# Side-chain replacements in a minibinder against an ester cyclase

The target is an ester cyclase from Actinomycetes.

Target sequence: MNNRARAAALAVFDAINTGELSGLDDLVTEDFVDHGSPFPLPPGPAGYRQVLTFVHHVLGIRYTIDDIFDTDDRVVVRATATGVGVDTIHGPGTEGKSYQMTTVHIYRTEGSLLAEHWGVRDELGARIQLGSLPAPDPGAFANAPQGA

Starting binder: MSLLEELKERALEEARRQVRDQPDYVLAKIFAPVELGDGTVFFVVNFRRKDGDAFDFRFVNVTYDDEGRIQ

Backbone model:
């Protein structure tokens, strides 16, 4: 159990929700790596601040933490994200529409600090809600081809 | 040109430099700037392919000094 690293993860999510990201230097290691970024980032708090600024200000994402637990060297967060569609990101017709998705976040820890992040997001569900992908047709799964 | 317009122009310059090996990219949007403190402004620049729906982003920080000079 690592209560200080768990507290660091809670502080990151609060920083994302408020957009007050200046304190990241105290929460993540200097060589911090975010595997969830769609683009290369500088290591450490500088890179994490860039992607979290994008998450907060561009995507309008806000988290509600649904579950959090930790081990000696991991913190796991399950959170519901609410966000706002951006047509140049999510596709035509999505601008300004709300969506909600389940997310899971895994941090590797080094002492009291967060050292690595993996994030998984229900992006398919979000795009269905935004109308940029059709909802699955249950009948389509019943007719799966046999050539496999 | 206002400081904001100069900051945006510098951010676009840098973002285009970052994607210069992607000749099919065209500018889709530049999002509203975010002040990070100490004269640093964060931009998100959104590109798309000119014949497709793919979207890509670049993050750019632009710094200016107490006299408004872009660094």

Every structure and outcome here is a model's prediction, and none was measured in a lab.

## Trial 1: Phe57 to Val

Replacing the binder's Phe57 with Val raises predicted affinity by a wide margin. On strand 4, the ring lies against the target's Phe39, Phe54 and Ile89, whereas valine keeps only Phe39. Binder Lys29 also loses its salt bridge to target Glu95. These losses don't explain the gain, though a smaller hydrophobic side chain may let the sheet settle more comfortably. This variant becomes the parent sequence, on which further replacements are made.

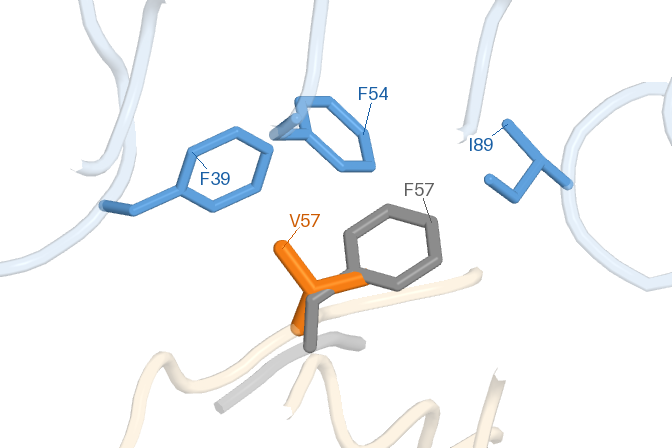
Binder Phe57 to Val beside target Phe39, Phe54 and Ile89, with the old side chain gray, the new one orange and target residues blue. The close-ups each come from a single predicted structure, whose polar contacts are dashed; the text counts only contacts that most of the models share.

## Trial 2: Ala28 to Gly, Phe42 to Ile

With Ala28 to Gly and Phe42 to Ile, the binder scores far below the parent sequence, and both are dropped. Position 28, on strand 1, now only grazes target Thr88. On strand 3, Phe42 covers the target's helical Gln50, Thr53 and Phe54, but isoleucine holds none of them.

The pose shifts, and binder Val44 and Phe59 give up hydrophobic contacts. Binder Lys29 gains salt bridges to target Asp87 and Glu95, and binder Phe55 reaches target Phe54, apparently without making up the loss.

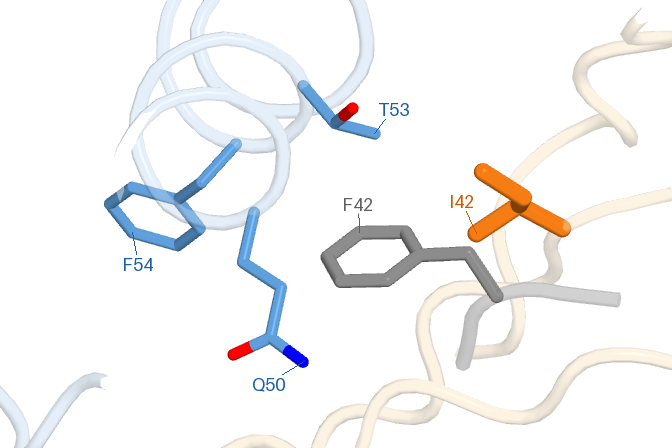
Binder Phe42 to Ile, with target Gln50, Thr53 and Phe54.

## Trial 3: Ala28 to Ser, Val34 to His

Ala28 to Ser together with Val34 to His underperforms badly in silico, so the parent sequence stays. Serine scarcely reaches target Thr88. On strand 2, histidine meets target Thr53 and His57 just as valine does, but binder Phe42 loses target Phe54. The larger, more polar imidazole may disturb neighboring packing, although the serine could also be responsible.

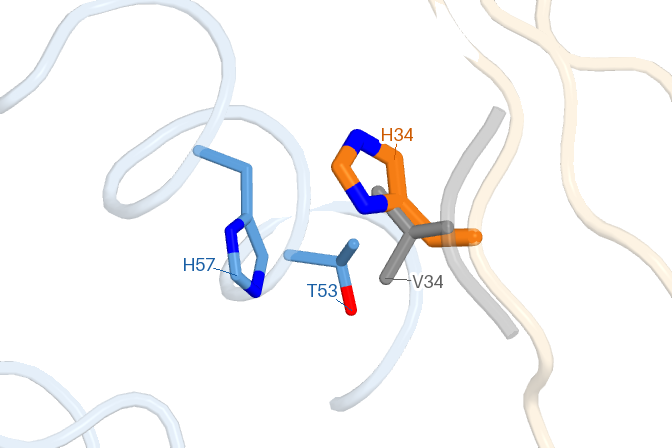
Binder Val34 to His, with target Thr53 and His57.

## Trial 4: Val34 to Ala, Asn46 to His

Predicted affinity is much lower with Val34 to Ala and Asn46 to His, and neither is kept. In the parent sequence, Val34 rests against target Thr53 and His57, while Asn46 on strand 3 hydrogen-bonds to target Thr88. The variant cannot be placed reliably on the target. Alanine offers less nonpolar surface, and a rigid ring may fail to reproduce the amide's hydrogen bond.

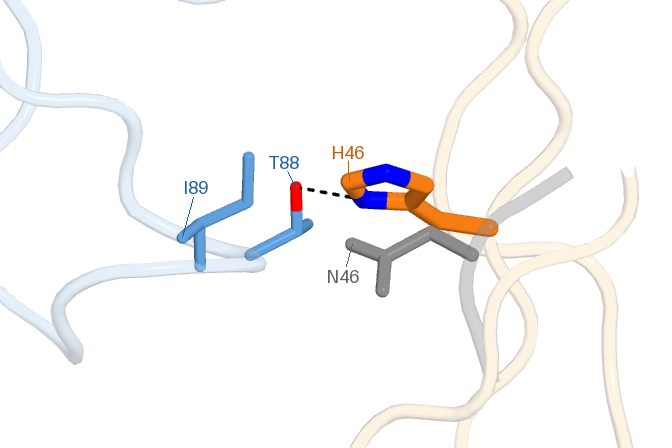
Binder Asn46 to His, with target Thr88 and Ile89.

## Trial 5: Phe55 to Met, Phe59 to Tyr

The pair Phe55 to Met and Phe59 to Tyr scores well below the parent sequence and is discarded. Both sit on strand 4. Phe55 touches target Ile89, and Phe59 nestles among target Phe39, Leu41, Gln50, Val51 and Phe54. After the change, the model finds no convincing binding mode. A hydroxyl could be costly in that largely nonpolar pocket, as could trading a ring for flexible methionine.

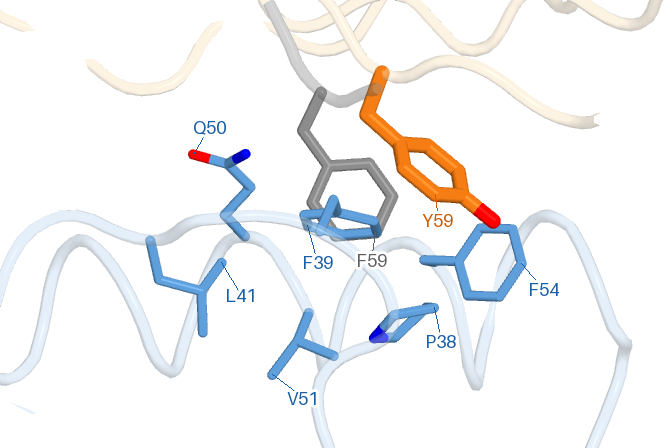
Binder Phe59 to Tyr, with target Pro38, Phe39, Leu41, Gln50, Val51 and Phe54.

## Trial 6: Ala28 to Asn, Ala32 to Asp

With Ala28 to Asn and Ala32 to Asp, the binder outperforms the parent sequence in silico and takes its place. Asparagine lies against target Thr88, preserving the contact that glycine and serine weaken. Position 32, in a loop, has no lasting contact with the target as either residue. The contacts leave the gain unexplained, though aspartate often suits exposed turns.

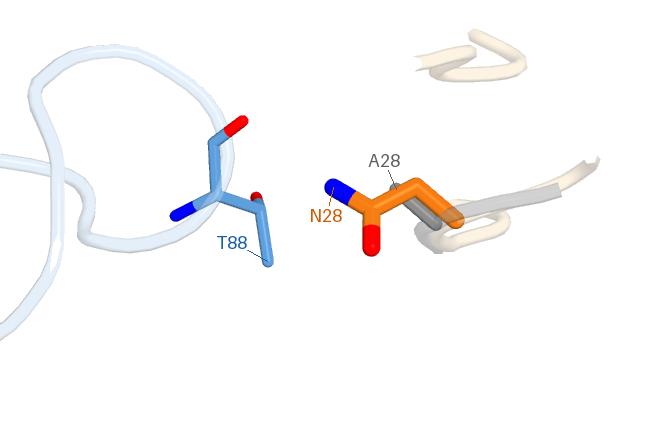
Binder Ala28 to Asn, with target Thr88.

## Trial 7: Asn46 to His, Phe59 to His

Combining Asn46 to His with Phe59 to His sharply lowers predicted affinity, and the parent sequence is retained. Asn46 normally touches target Thr88, and Phe59 fills the pocket between the target's loop at Phe39 and helix at Phe54. The variant's placement is too uncertain to read contacts from. Histidine is flat but smaller and more polar than phenylalanine, probably a poor match for that pocket. His46 may contribute too, but is never tested alone.

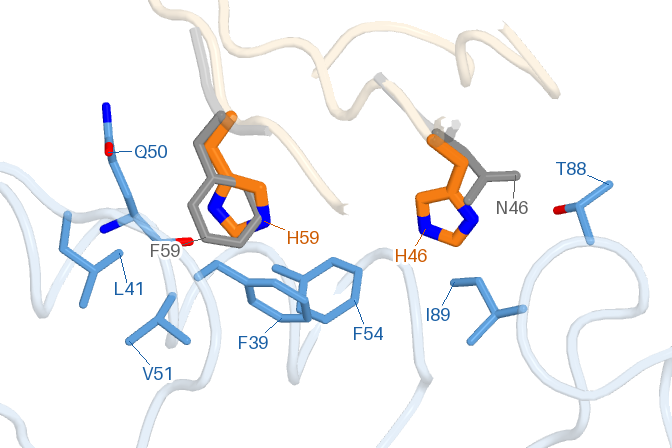
Binder Phe59 to His and Asn46 to His, laid onto the earlier design's pose, with target Phe39, Leu41, Gln50, Val51, Phe54, Thr88 and Ile89.

## Trial 8: Arg16 to Lys, Thr40 to Glu

The variant carrying Arg16 to Lys and Thr40 to Glu scores above the parent sequence, and both carry forward. Neither position 16 on helix 1 nor position 40 on strand 3 consistently touches the target, before or after. Elsewhere, binder Asn61 on strand 4 gains a hydrogen bond to target Gln50. Any benefit therefore seems indirect, perhaps through a small adjustment of the binder's sheet.

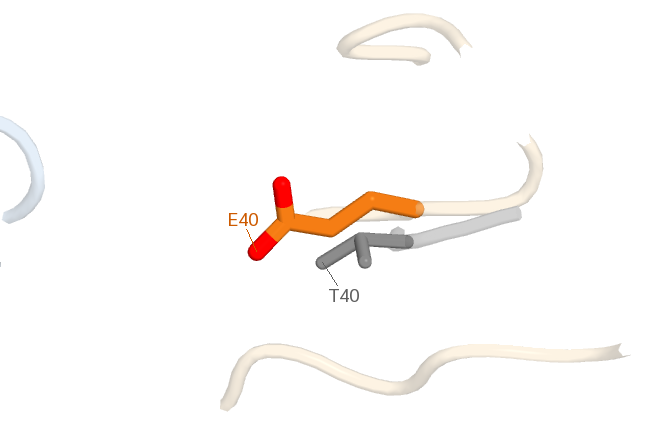
Binder Thr40 to Glu, with no target residue close enough to be drawn.

## Trial 9: Val57 to Gln, Phe59 to Lys

Val57 to Gln plus Phe59 to Lys underperforms heavily in silico and is set aside. In the current parent sequence, Val57 touches both target Phe39 and Phe54, beside the Phe59 pocket. With the replacements, no dependable complex emerges. Burying an amide and a positive charge against aromatic rings means stripping away their water, a likely penalty here.

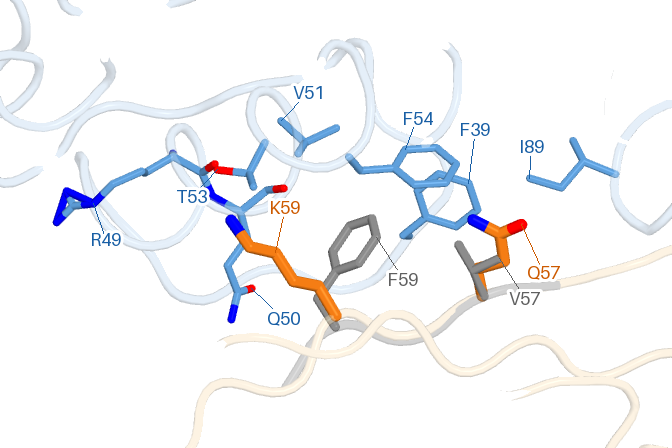
Binder Phe59 to Lys and Val57 to Gln, laid onto the earlier design's pose, with target Phe39, Arg49, Gln50, Val51, Thr53, Phe54 and Ile89.

## Trial 10: Leu36 to Ala, Phe42 to Trp

Predicted affinity falls steeply with Leu36 to Ala and Phe42 to Trp, so neither stays. Leu36 on strand 2 only brushes target Thr53, and alanine loses even that. Tryptophan keeps target Gln50 but gives up Thr53 and Phe54. Binder Phe59 also loses target Leu41 and Val51, and binder Asn61 its hydrogen bond to Gln50. The bulky indole may wedge the sheet away from the target helix, though Ala36 could share the blame.

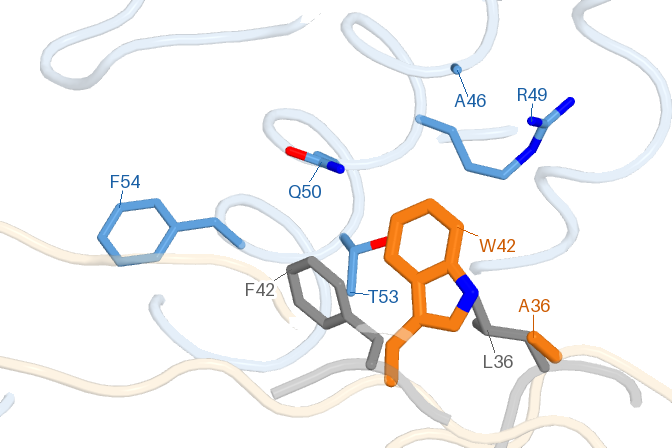
Binder Phe42 to Trp and Leu36 to Ala, with target Ala46, Arg49, Gln50, Thr53 and Phe54.

## Trial 11: Phe31 to Trp, Val34 to Ile

With Phe31 to Trp and Val34 to Ile, the binder scores below the parent sequence, which stays in place. From its loop, Phe31 reaches target Val58, Val86 and Ile89, while tryptophan misses Val86. Isoleucine keeps valine's contacts with target Thr53 and His57. Both replacements add bulk without finding new partners, suggesting that this edge has little use for larger side chains.

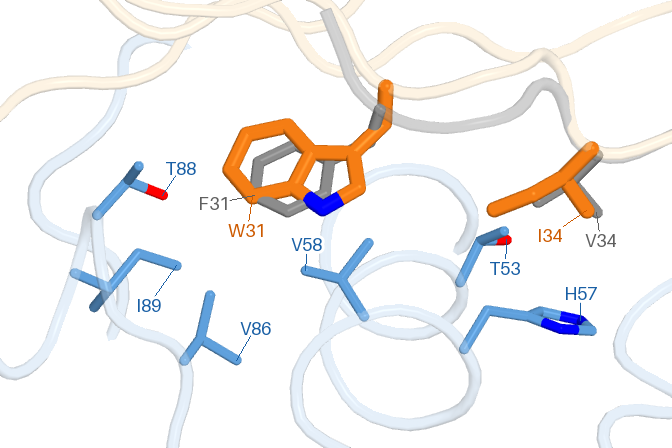
Binder Phe31 to Trp and Val34 to Ile, with target Thr53, His57, Val58, Val86, Thr88 and Ile89.

## Trial 12: Phe59 to Trp

On its own, Phe59 to Trp gives a far lower predicted affinity and is not kept. Phenylalanine's fit among target Phe39, Leu41, Gln50, Val51 and Phe54 gives way to an uncertain docking. This time the effect belongs to position 59 alone. Being aromatic is not enough, and the pocket is probably too tight for an indole.

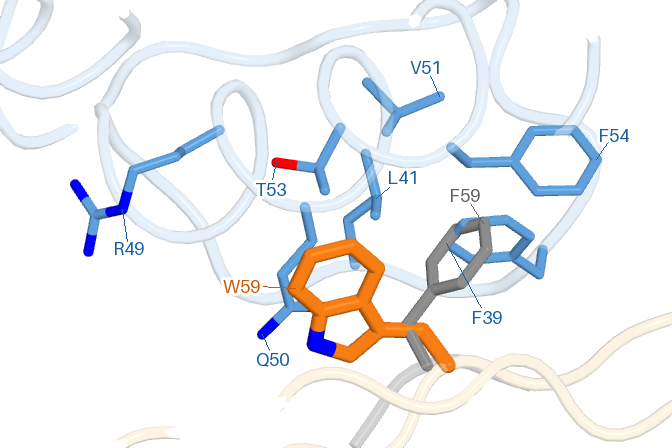
Binder Phe59 to Trp, with target Phe39, Leu41, Arg49, Gln50, Val51, Thr53 and Phe54.

## Trial 13: Phe42 to Arg

The single replacement Phe42 to Arg scores far below the parent sequence and is dropped. Without the ring over target Gln50, Thr53 and Phe54, the model cannot settle on an orientation. A flexible, charged side chain is likely a poor cover for this helix face. Together with the isoleucine and tryptophan variants, this suggests a preference for a flat, medium-sized hydrophobic group.

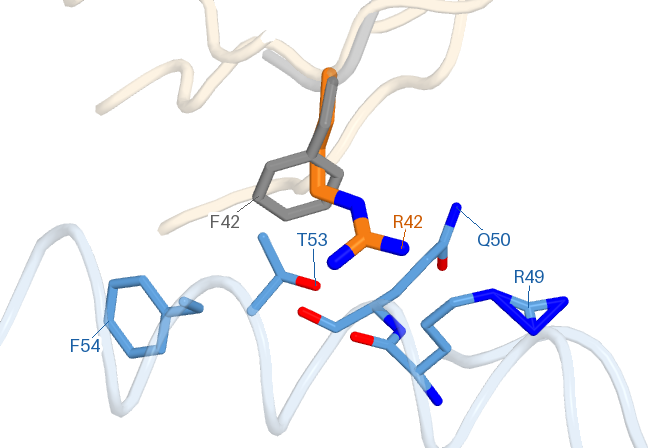
Binder Phe42 to Arg, laid onto the earlier design's pose, with target Arg49, Gln50, Thr53 and Phe54.

## Trial 14: Phe59 to Leu, Asn61 to Asp

Phe59 to Leu with Asn61 to Asp underperforms by a large margin in silico, leaving the parent sequence unchanged. Leucine retains target Phe39, Gln50 and Phe54 but misses Leu41 and Val51. Aspartate keeps the hydrogen bond to target Gln50 and also rests against it. Elsewhere, binder Val34 loses target Thr53, and binder Phe55 loses target Ile89. An underfilled pocket is a plausible cause, though the new charge may also matter.

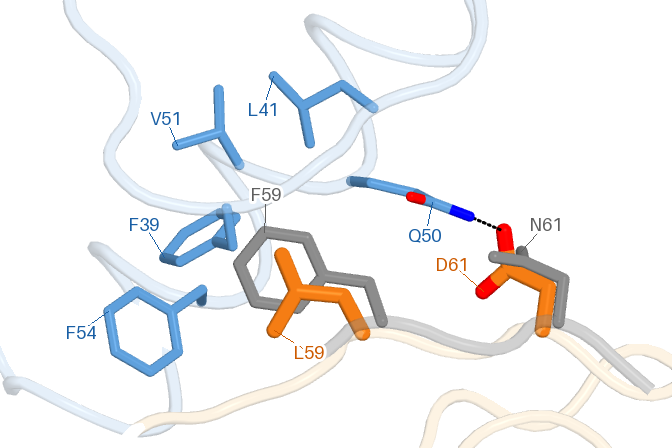
Binder Phe59 to Leu and Asn61 to Asp, with target Phe39, Leu41, Gln50, Val51 and Phe54.

## Trial 15: Val44 to Arg, Asn61 to Gln

Predicted affinity is far lower with Val44 to Arg and Asn61 to Gln, and both are discarded. In the parent sequence, Val44 on strand 3 sits against target Phe54 and Val58, and Asn61 hydrogen-bonds to target Gln50. The variant yields no trustworthy arrangement. Arginine probably brings too much bulk and charge to a nonpolar patch, and the longer amide may misalign the hydrogen bond.

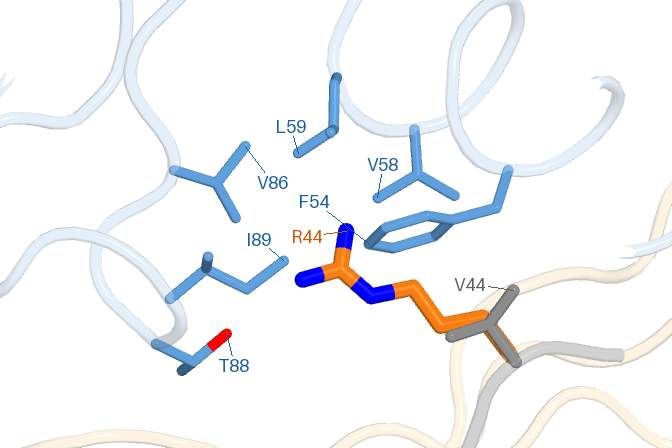
Binder Val44 to Arg, laid onto the earlier design's pose, with target Phe54, Val58, Leu59, Val86, Thr88 and Ile89.

## Trial 16: Val44 to Ala, Asn46 to Gln

Val44 to Ala combined with Asn46 to Gln outperforms the parent sequence in silico, and both are kept. Alanine retains target Phe54 but loses Val58, while binder Phe31 now reaches Phe54 as well. Glutamine preserves asparagine's hydrogen bond to the backbone of target Thr88 and makes a further one to that residue. The smaller side chain may make room for Phe31 while the longer amide reaches better, but their effects cannot be separated.

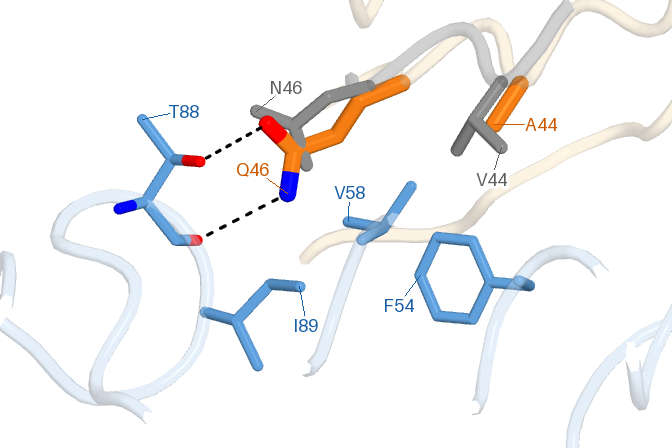
Binder Asn46 to Gln and Val44 to Ala, with target Phe54, Val58, Thr88 and Ile89.

## What the target wants from a binder

The best design is the one from trial 16, which scores far above the start and has a confidently predicted interface. It carries Arg16 to Lys, Ala28 to Asn, Ala32 to Asp, Thr40 to Glu, Val44 to Ala, Asn46 to Gln and Phe57 to Val.

Final binder: MSLLEELKERALEEAKRQVRDQPDYVLNKIFDPVELGDGEVFFAVQFRRKDGDAFDVRFVNVTYDDEGRIQ

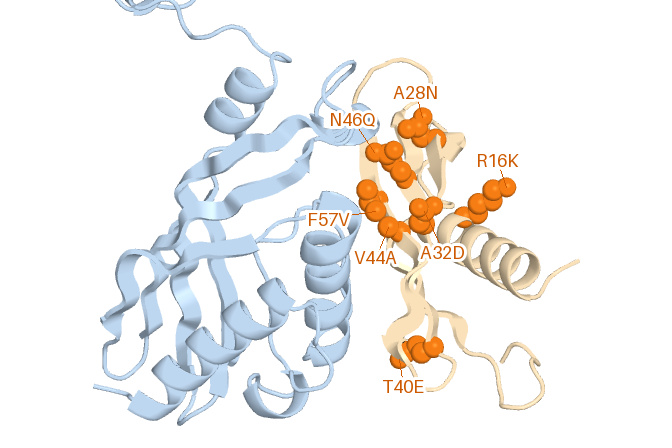
The whole final complex, with the target pale blue, the binder pale orange and side chains that differ from the start as orange spheres.

The predictions favor a closely fitted hydrophobic surface around the target's Phe54. Binder Phe59 fills the pocket bounded by target Phe39, Leu41, Gln50, Val51 and Phe54, and binder Phe42 covers the adjoining helix face. Every variant that changes either ring scores far lower. Between the larger side chains, small nonpolar ones do well: valine at binder position 57 and, alongside Gln46, alanine at 44.

Around this core, binder Phe31 meets target Phe54, Val58, Val86 and Ile89, and binder Val34 meets target Thr53 and His57. Binder Phe55 touches target Phe39 and Ile89, and binder Arg58 rests against target Pro40. For hydrogen bonds, the favored design uses neutral amides, with binder Gln46 facing target Thr88 and binder Asn61 facing target Gln50.

The predictions argue against tryptophan at binder positions 31, 42 and 59, against charged or polar groups in the hydrophobic core, and against trading the key rings for aliphatic side chains. Much of this evidence comes from paired replacements, so it is firmest for Val57, Phe42 and Phe59, where single replacements isolate the effect.